The nanobody covered a largely helical surface of its target, a low molecular weight phosphatase family protein from Microbacterium sp., where a hydrophobic patch lay among several arginines. Every structure and binding outcome described here came from computation rather than experiment.

Target sequence: MIEILTVCTGNICRSPLAAQLLRRALGDVGARVESAGTHARDHDAMAPDAVRLAERLGVGPDEIRMHRARRLDEGQLTRPDLILTMDRDQRRAVVEIAPTRVHATFTVREFARLARAVPREELQAAASAGDSPSGRVRAMARELALHRGLVPQPVDPDEDDVPDPYGREWHAYVACGAQLVPAIRVAAETVRGAVTV

Starting nanobody: QVQLVETGGGSVQAGDSLTLSCAASERNVFTYFAGWYRQVPGKEREPVAALVDGDVLINYADSVEGRFTISRDNAKNTMYLRMSSLKPEDTAVYYCAATRDEYKLKNLEYWGQGTQVTVSS

The predicted pose of the binder on its target:
Amino acid sequence: MIEILTVCTGNICRSPLAAQLLRRALGDVGARVESAGTHARDHDAMAPDAVRLAERLGVGPDEIRMHRARRLDEGQLTRPDLILTMDRDQRRAVVEIAPTRVHATFTVREFARLARAVPREELQAAASAGDSPSGRVRAMARELALHRGLVPQPVDPDEDDVPDPYGREWHAYVACGAQLVPAIRVAAETVRGAVTV
Amino acid sequence: QVQLVETGGGSVQAGDSLTLSCAASERNVFTYFAGWYRQVPGKEREPVAALVDGDVLINYADSVEGRFTISRDNAKNTMYLRMSSLKPEDTAVYYCAATRDEYKLKNLEYWGQGTQVTVSS
């Protein structure tokens, strides 16, 4: 079974939504997608405007209501085949906790940027070294991580971030959706491509 | 080269309605991010309304929410702004804009030339 962890700060806006969107996009390939926050308060529900955003994006009301925030800890970082953070500070935090996971840890927009830059055939070839769906995703992620030095850096490093909308007006949540949705689509397509070789 | 052309501007009285149209020269221009902006002389251009992921997410400036409606017609490659209960402070040049690139949300790829809306007391 493929395992993916999404990470943001509070685990009440960006990372629960990212997990919900990934679960829906990957329901046919047997993925377990969880979320956590670097500074989350355990058991918090999604923020009201995050609920509104999720509803507009087609996430079911039961899935939204069942979310409970979880503080990120080291125990959550060993099993996931892929760790997708919402910004570079969270990527740094994950790697500081678990340095051995650097080749499985990306911001979601970084992941999408790398996945677009590397030919699909090369990612599928790398994935073919895996002997299970989980192993294929891990091999694909490692190949993308090795391309960090080969693919041009973004002109503005903030292009790899999905900024935190919490405490801001609805337009910030709409901007969050605009940045997150295409990145999640690329991430889902890339994961699916790795396991269907 | 993508072109956006606004039509439907004009002079109206406070309380009237007006609908702006933005026609795109290519298909699929409004499929990701598209919106209406306005500029009063001497002020910065400001967002009025936006569609994201076609029309899945819709945002309005606080000053127009409840009075303006953004929409699109995919078959006609056209985006609309229906403006009702117009006020003198809605007087501005209105521009449509769009991008197909999620990395250009802060500097949109395509802009129209603008259409004047004037609302008299």

Numbering is sequential along each chain, rather than following an antibody scheme. Initially, CDR2 lay across the target's Leu53, Leu57, Trp170 and Val174, with the binder's Asp53 forming a salt bridge to target Arg185. CDR1 rested on target Ala178 and Pro182, while CDR3 reached target Arg109, Arg116 and Glu159. Each mutant was built on, and compared with, the best design so far, called the template.

## Mutant 1: position 56

With tyrosine in place of Val56, predicted binding deteriorated sharply. This CDR2 valine had packed against the target's Leu57, and the mutant had no reliable pose. A larger side chain with a hydroxyl may have suited that hydrophobic contact poorly, at least with the loop arranged as it was.

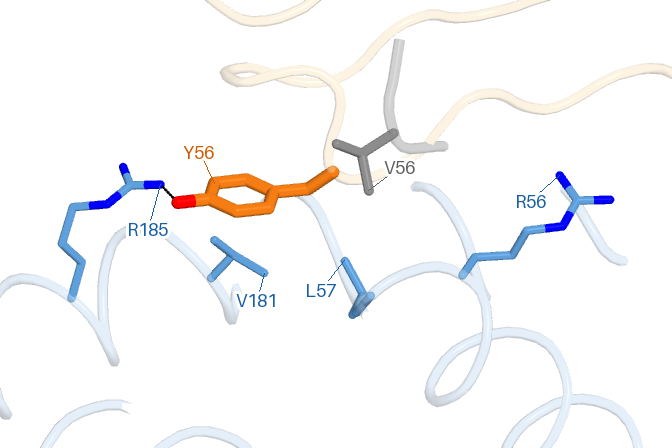
Tyrosine in place of binder Val56 near target Arg56, Leu57, Val181 and Arg185, with the old side chain gray, the new one orange and target residues blue. Only one of the repeated predictions is pictured each time, with dashes for its possible hydrogen bonds; a bond that most other predictions lack is treated as absent in the text.

## Mutant 2: positions 32, 57 and 59

With leucine in place of Tyr32 and tryptophans in place of Leu57 and Asn59, the binder was predicted to be much looser than the template. Tyr32, in CDR1, had hydrogen-bonded to the backbone of target Ala178, which a leucine side chain cannot do. In CDR2, Leu57 had nestled among target Leu53, Arg56, Leu57, Val174 and Gly177, and Asn59 against Trp170, His171 and Val174. Two indoles could have crowded that surface, but no dependable pose emerged and the three effects were inseparable.

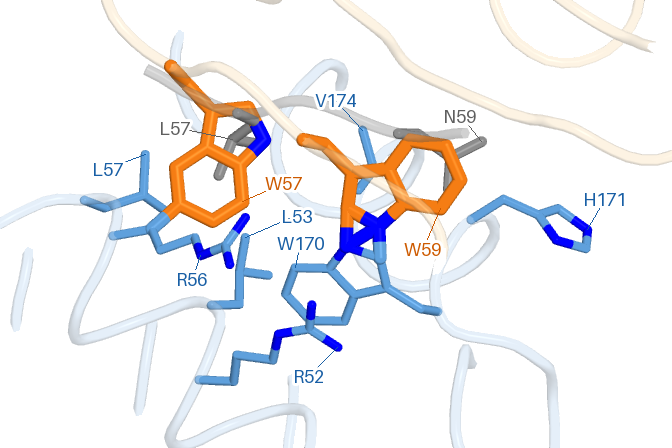
Tryptophans in place of binder Leu57 and Asn59, with target Leu53, Leu57, Trp170 and Val174.

## Mutant 3: position 103

Arginine in place of Tyr103 seemed, in the model, to strongly disfavor complex formation. The CDR3 tyrosine had lain against target Arg109 and Glu159. Arginine might have paired with the glutamate, but no convincing pose formed, perhaps because Arg109 repelled the added positive charge.

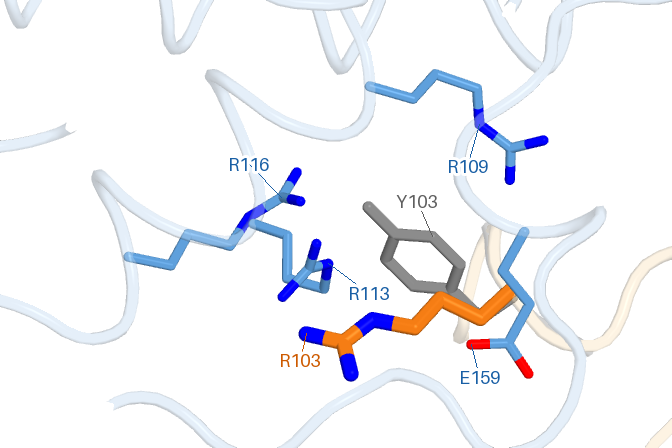
Arginine in place of binder Tyr103, with target Arg109, Arg113, Arg116 and Glu159.

## Mutant 4: position 105

With arginine in place of Leu105, predicted engagement of the target faded markedly. This CDR3 leucine had touched target Ala178, whose methyl group offers a charge no partner. That mismatch may explain why the mutant could not be placed with confidence.

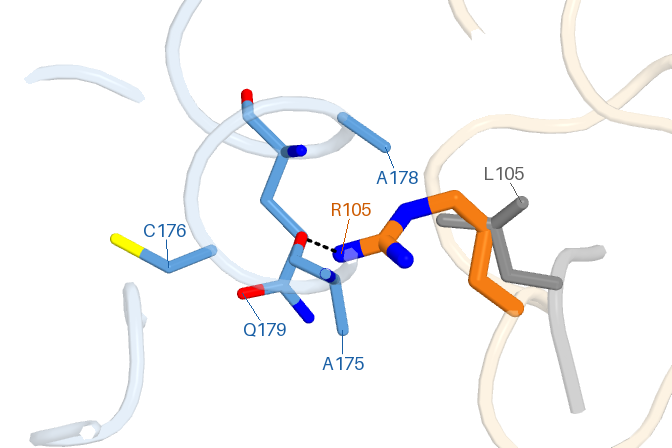
Arginine in place of binder Leu105, with target Ala175, Ala178 and Gln179.

## Mutant 5: position 57

Isoleucine in place of Leu57 stabilized the modelled complex, and this mutant became the template. Unlike the well-packed leucine, isoleucine only grazed target Arg56 and Leu57, and the whole pose shifted. The binder's Phe33 now met target Ala178, Val52 exchanged target Val174 for Val181, and Asp53 reached target Pro182. Binder Val56 left target Leu57, and Ile58 lost its backbone hydrogen bond to Trp170, though its side chain now covered target Leu57, Val174 and Gly177. The gain presumably came from this reseating, since the new residue itself touched so little.

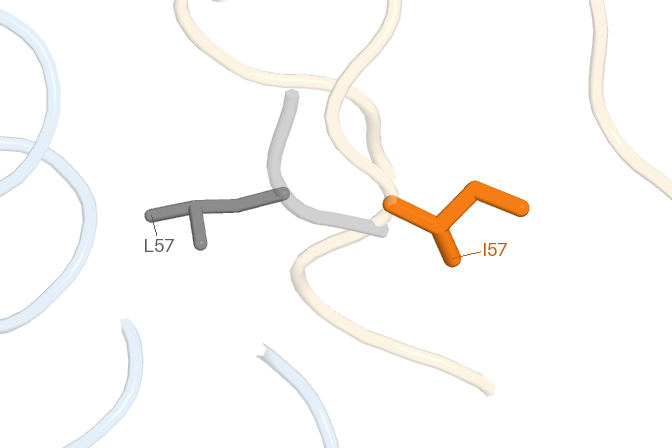
Isoleucine in place of binder Leu57, with the old binder laid onto the new pose and no target residue close enough to draw.

## Mutant 6: positions 52, 59 and 103

With isoleucine in place of Val52, aspartate in place of Asn59 and glycine in place of Tyr103, computed binding fell well below the template's. In CDR2, Ile52 still touched target Ala178 and Val181, while Asp59 kept the hydrogen bond to Trp170 and added a salt bridge to target Arg56. Glycine, however, gave up the packing on target Arg109 and Glu159, and binder Val56 lost its contact with Val181. The new salt bridge apparently could not offset the other changes.

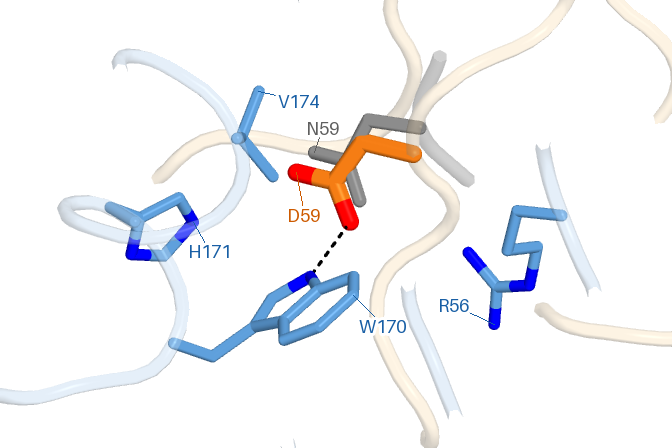
Aspartate in place of binder Asn59, with target Arg56, Trp170, His171 and Val174.

## Mutant 7: positions 31, 52 and 57

Serine in place of Thr31, isoleucine in place of Val52 and phenylalanine in place of Ile57 gave a binder likely to be far looser than the template. Thr31, in CDR1, had made no lasting contact, so suspicion fell more on the two enlarged CDR2 side chains. Without a credible pose, crowding remained a guess.

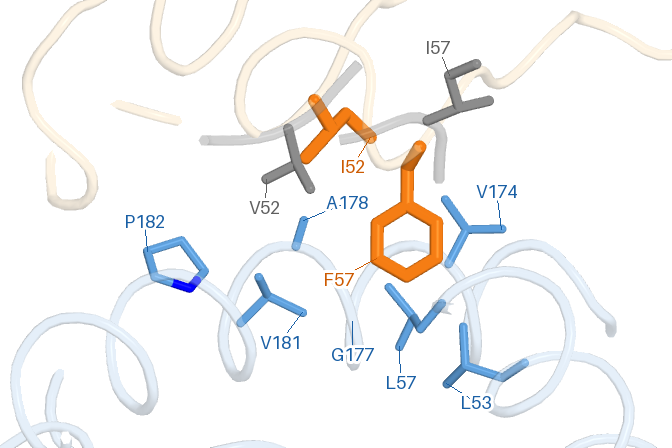
Phenylalanine in place of binder Ile57 and isoleucine in place of Val52, with target Leu53, Leu57, Val174, Ala178 and Val181.

## Mutant 8: position 52

Isoleucine in place of Val52, on its own, was predicted to weigh heavily against complex formation. Valine had fitted against target Ala178 and Val181, and one extra methylene left the pose uncertain, suggesting little spare room. This substitution could have accounted for the previous two results, although mutant 6 showed that isoleucine could still make those contacts.

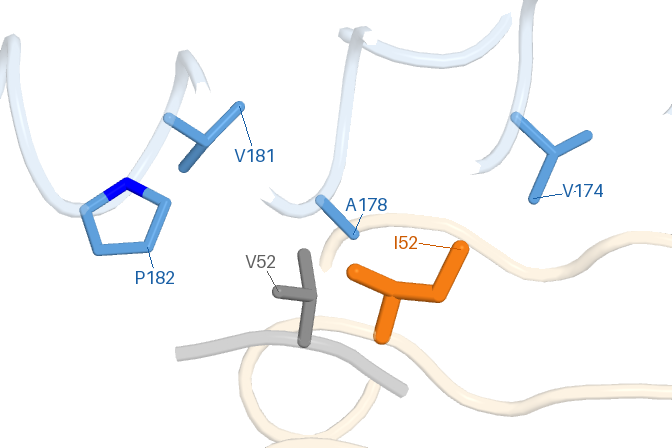
Isoleucine in place of binder Val52, with target Val174, Ala178, Val181 and Pro182.

## Mutant 9: positions 32, 33 and 103

With lysine in place of Tyr32, tryptophan in place of Phe33 and aspartate in place of Tyr103, expected engagement dropped steeply, leaving no trustworthy pose. Both CDR1 rings had rested on target Ala178, where a charge or extra bulk might fit badly. Aspartate could have attracted target Arg109 but also repelled Glu159. No single cause could be isolated.

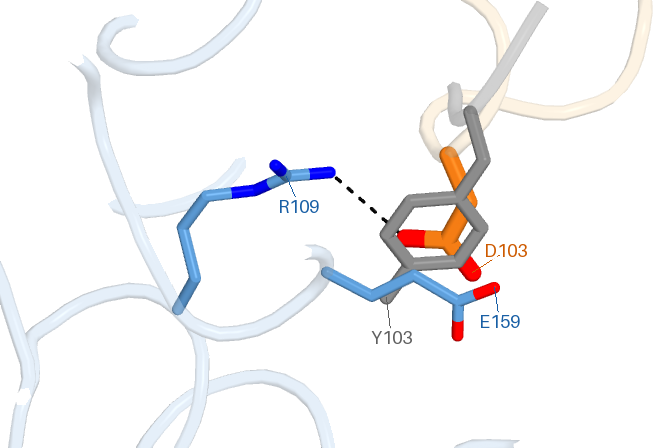
Aspartate in place of binder Tyr103, with target Arg109 and Glu159.

## Mutant 10: positions 33, 58 and 105

Leucine in place of Phe33, phenylalanine in place of Ile58 and methionine in place of Leu105 greatly destabilized the predicted complex, which had no well-defined pose. Phe33 had packed on target Ala178, Ile58 on target Leu57, Val174 and Gly177, and Leu105 on Ala178 and Gln179. All three positions stayed hydrophobic, so shape probably mattered at one or more of them.

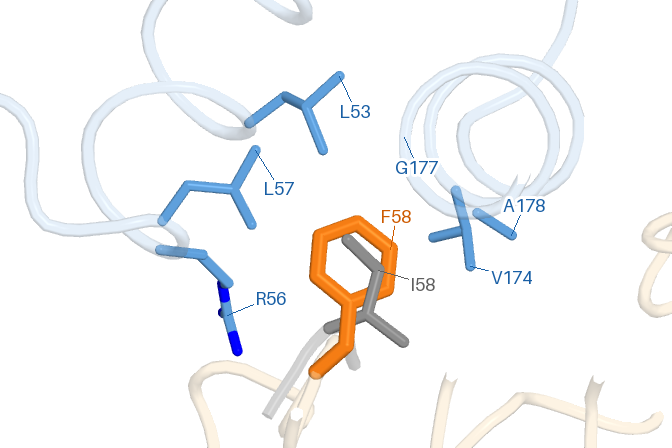
Phenylalanine in place of binder Ile58, with target Leu53, Leu57, Val174 and Gly177.

## Mutant 11: positions 57, 103 and 105

With glutamine in place of Ile57, asparagine in place of Tyr103 and glutamine in place of Leu105, modelled binding worsened greatly and the pose became unreliable. Ile57 had contributed little direct contact, whereas Tyr103 had covered target Arg109 and Glu159, and Leu105 target Ala178 and Gln179. Burying an amide against the alanine may have been costly, though any of the three could have contributed.

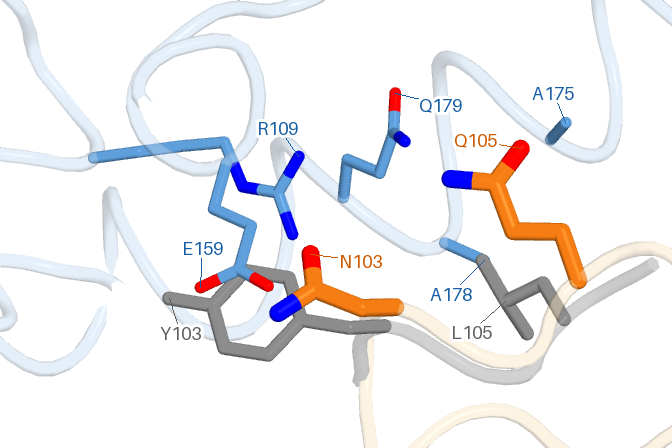
Glutamine in place of binder Leu105 and asparagine in place of Tyr103, laid onto the earlier design's pose, with target Arg109, Glu159, Ala178 and Gln179.

## Mutant 12: positions 56, 57 and 103

With phenylalanine in place of Val56, valine in place of Ile57 and asparagine in place of Tyr103, the binder was predicted to be tighter, and all three were carried into the new template. Phe56 packed on target Leu57, where valine had been touching Val181, and Val57 merely brushed target Arg56. Asn103 hydrogen-bonded to target Arg109 while staying against Glu159, a plausible role for a neutral amide between opposite charges. Binder Glu102 gained a backbone hydrogen bond to Gln179, while Asp53 lost packing on Arg185.

No substitution could take sole credit, but asparagine alone seemed unlikely to explain mutant 11. The contrast with tyrosine at 56 might have reflected the missing hydroxyl or the altered loop and pose.

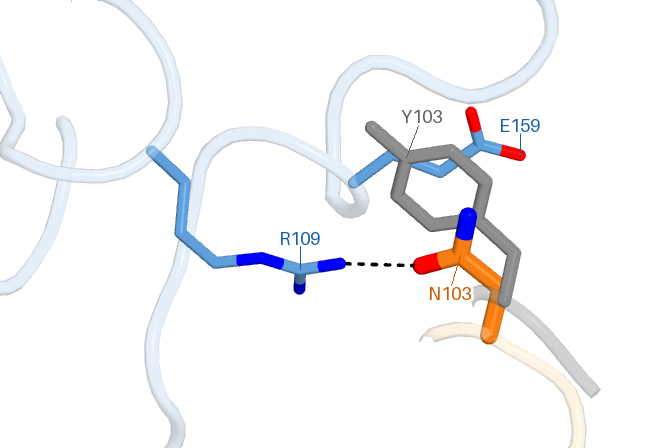
Asparagine in place of binder Tyr103, with target Arg109 and Glu159.

## Mutant 13: position 102

Proline in place of Glu102 seemed to leave predicted complex formation about the same, and the template was kept. This CDR3 residue retained its backbone hydrogen bond to target Gln179 but lost salt bridges to Arg109 and Arg116 and packing on Pro182. The contacts did not explain this tolerance. Perhaps the salt bridges were worth little, or a stiffer loop compensated.

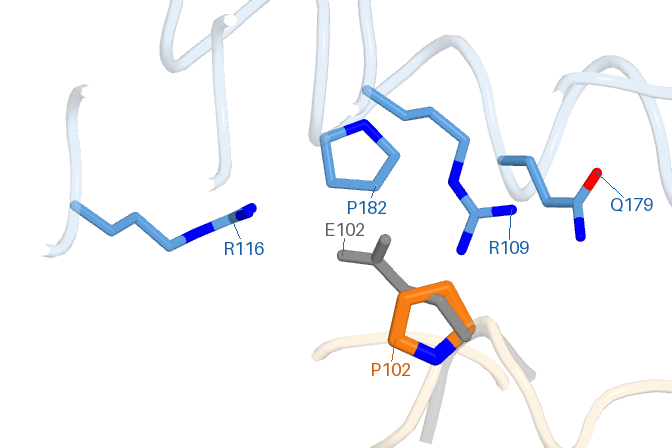
Proline in place of binder Glu102, with target Arg109, Arg116, Gln179 and Pro182.

## Mutant 14: positions 32, 56 and 59

With alanine in place of Tyr32, valine in place of Phe56 and isoleucine in place of Asn59, computed engagement weakened drastically and no secure pose remained. These changes removed the side chains that had hydrogen-bonded to target Ala178 and Trp170, along with the ring against target Leu57. Any of those losses could have mattered.

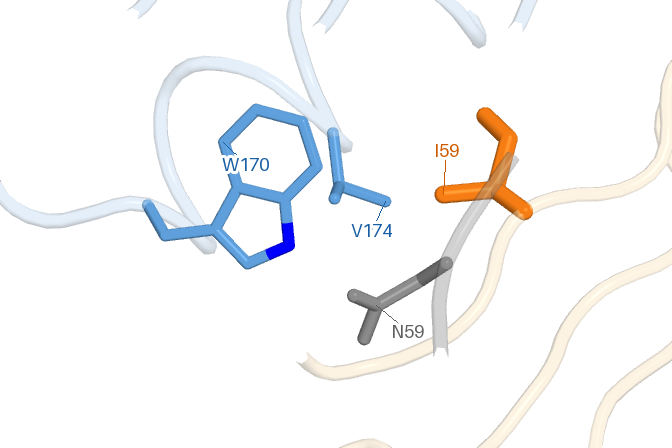
Isoleucine in place of binder Asn59, with target Trp170 and Val174.

## Mutant 15: positions 52, 59 and 102

Methionine in place of Val52, leucine in place of Asn59 and arginine in place of Glu102 severely destabilized the modelled complex. No reliable pose was found, but each was a plausible liability. Methionine added length beside target Ala178, leucine's side chain could not hydrogen-bond to Trp170, and arginine brought positive charge toward target Arg109 and Arg116.

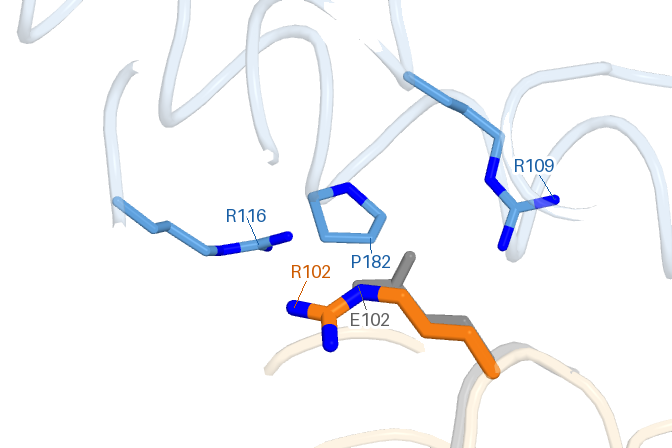
Arginine in place of binder Glu102, laid onto the earlier design's pose, with target Arg109, Arg116 and Pro182.

## What this surface asked of a binder

The best design was mutant 12, with phenylalanine in place of Val56, valine in place of Leu57 and asparagine in place of Tyr103. It had a confidently modelled interface and was predicted to bind far better than the starting nanobody.

Final nanobody: QVQLVETGGGSVQAGDSLTLSCAASERNVFTYFAGWYRQVPGKEREPVAALVDGDFVINYADSVEGRFTISRDNAKNTMYLRMSSLKPEDTAVYYCAATRDENKLKNLEYWGQGTQVTVSS

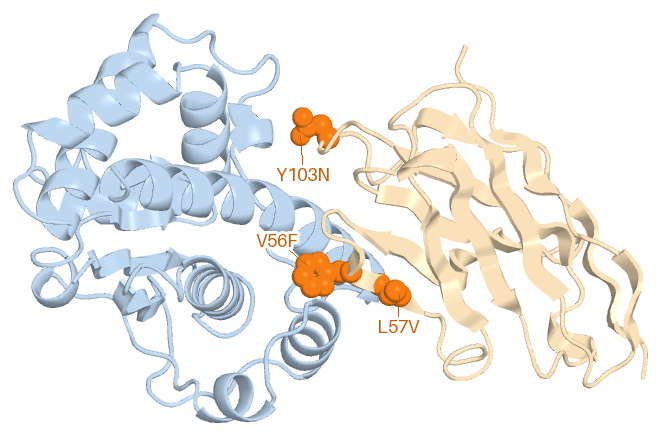
The whole final complex, with the target pale blue, the binder pale orange and side chains that differ from the start as orange spheres.

The predictions favored a closely fitted hydrophobic center. The binder's Tyr32, Phe33, Val52 and Leu105 surrounded target Ala178, while Phe56 and Ile58 covered target Leu57. Position 57 did best with a beta-branched aliphatic residue that made little contact.

Around that center, the preferred design paired neutral polar side chains with hydrogen-bond partners: Tyr32 with the target's Ala178 backbone, Asn59 with Trp170, and Asn103 with Arg109. Binder Asp53, Glu102 and the framework residues Asp62 and Glu65 met target arginines, although Glu102 proved replaceable by proline and the others were never varied.

The clearest things to avoid, each predicted to be harmful alone, were arginine at 103 or 105, isoleucine at 52 and, in the starting loop, tyrosine at 56. Aromatic rings at 57 or 58, and replacements of Tyr32 or Asn59, also fared poorly, but were only seen in combinations.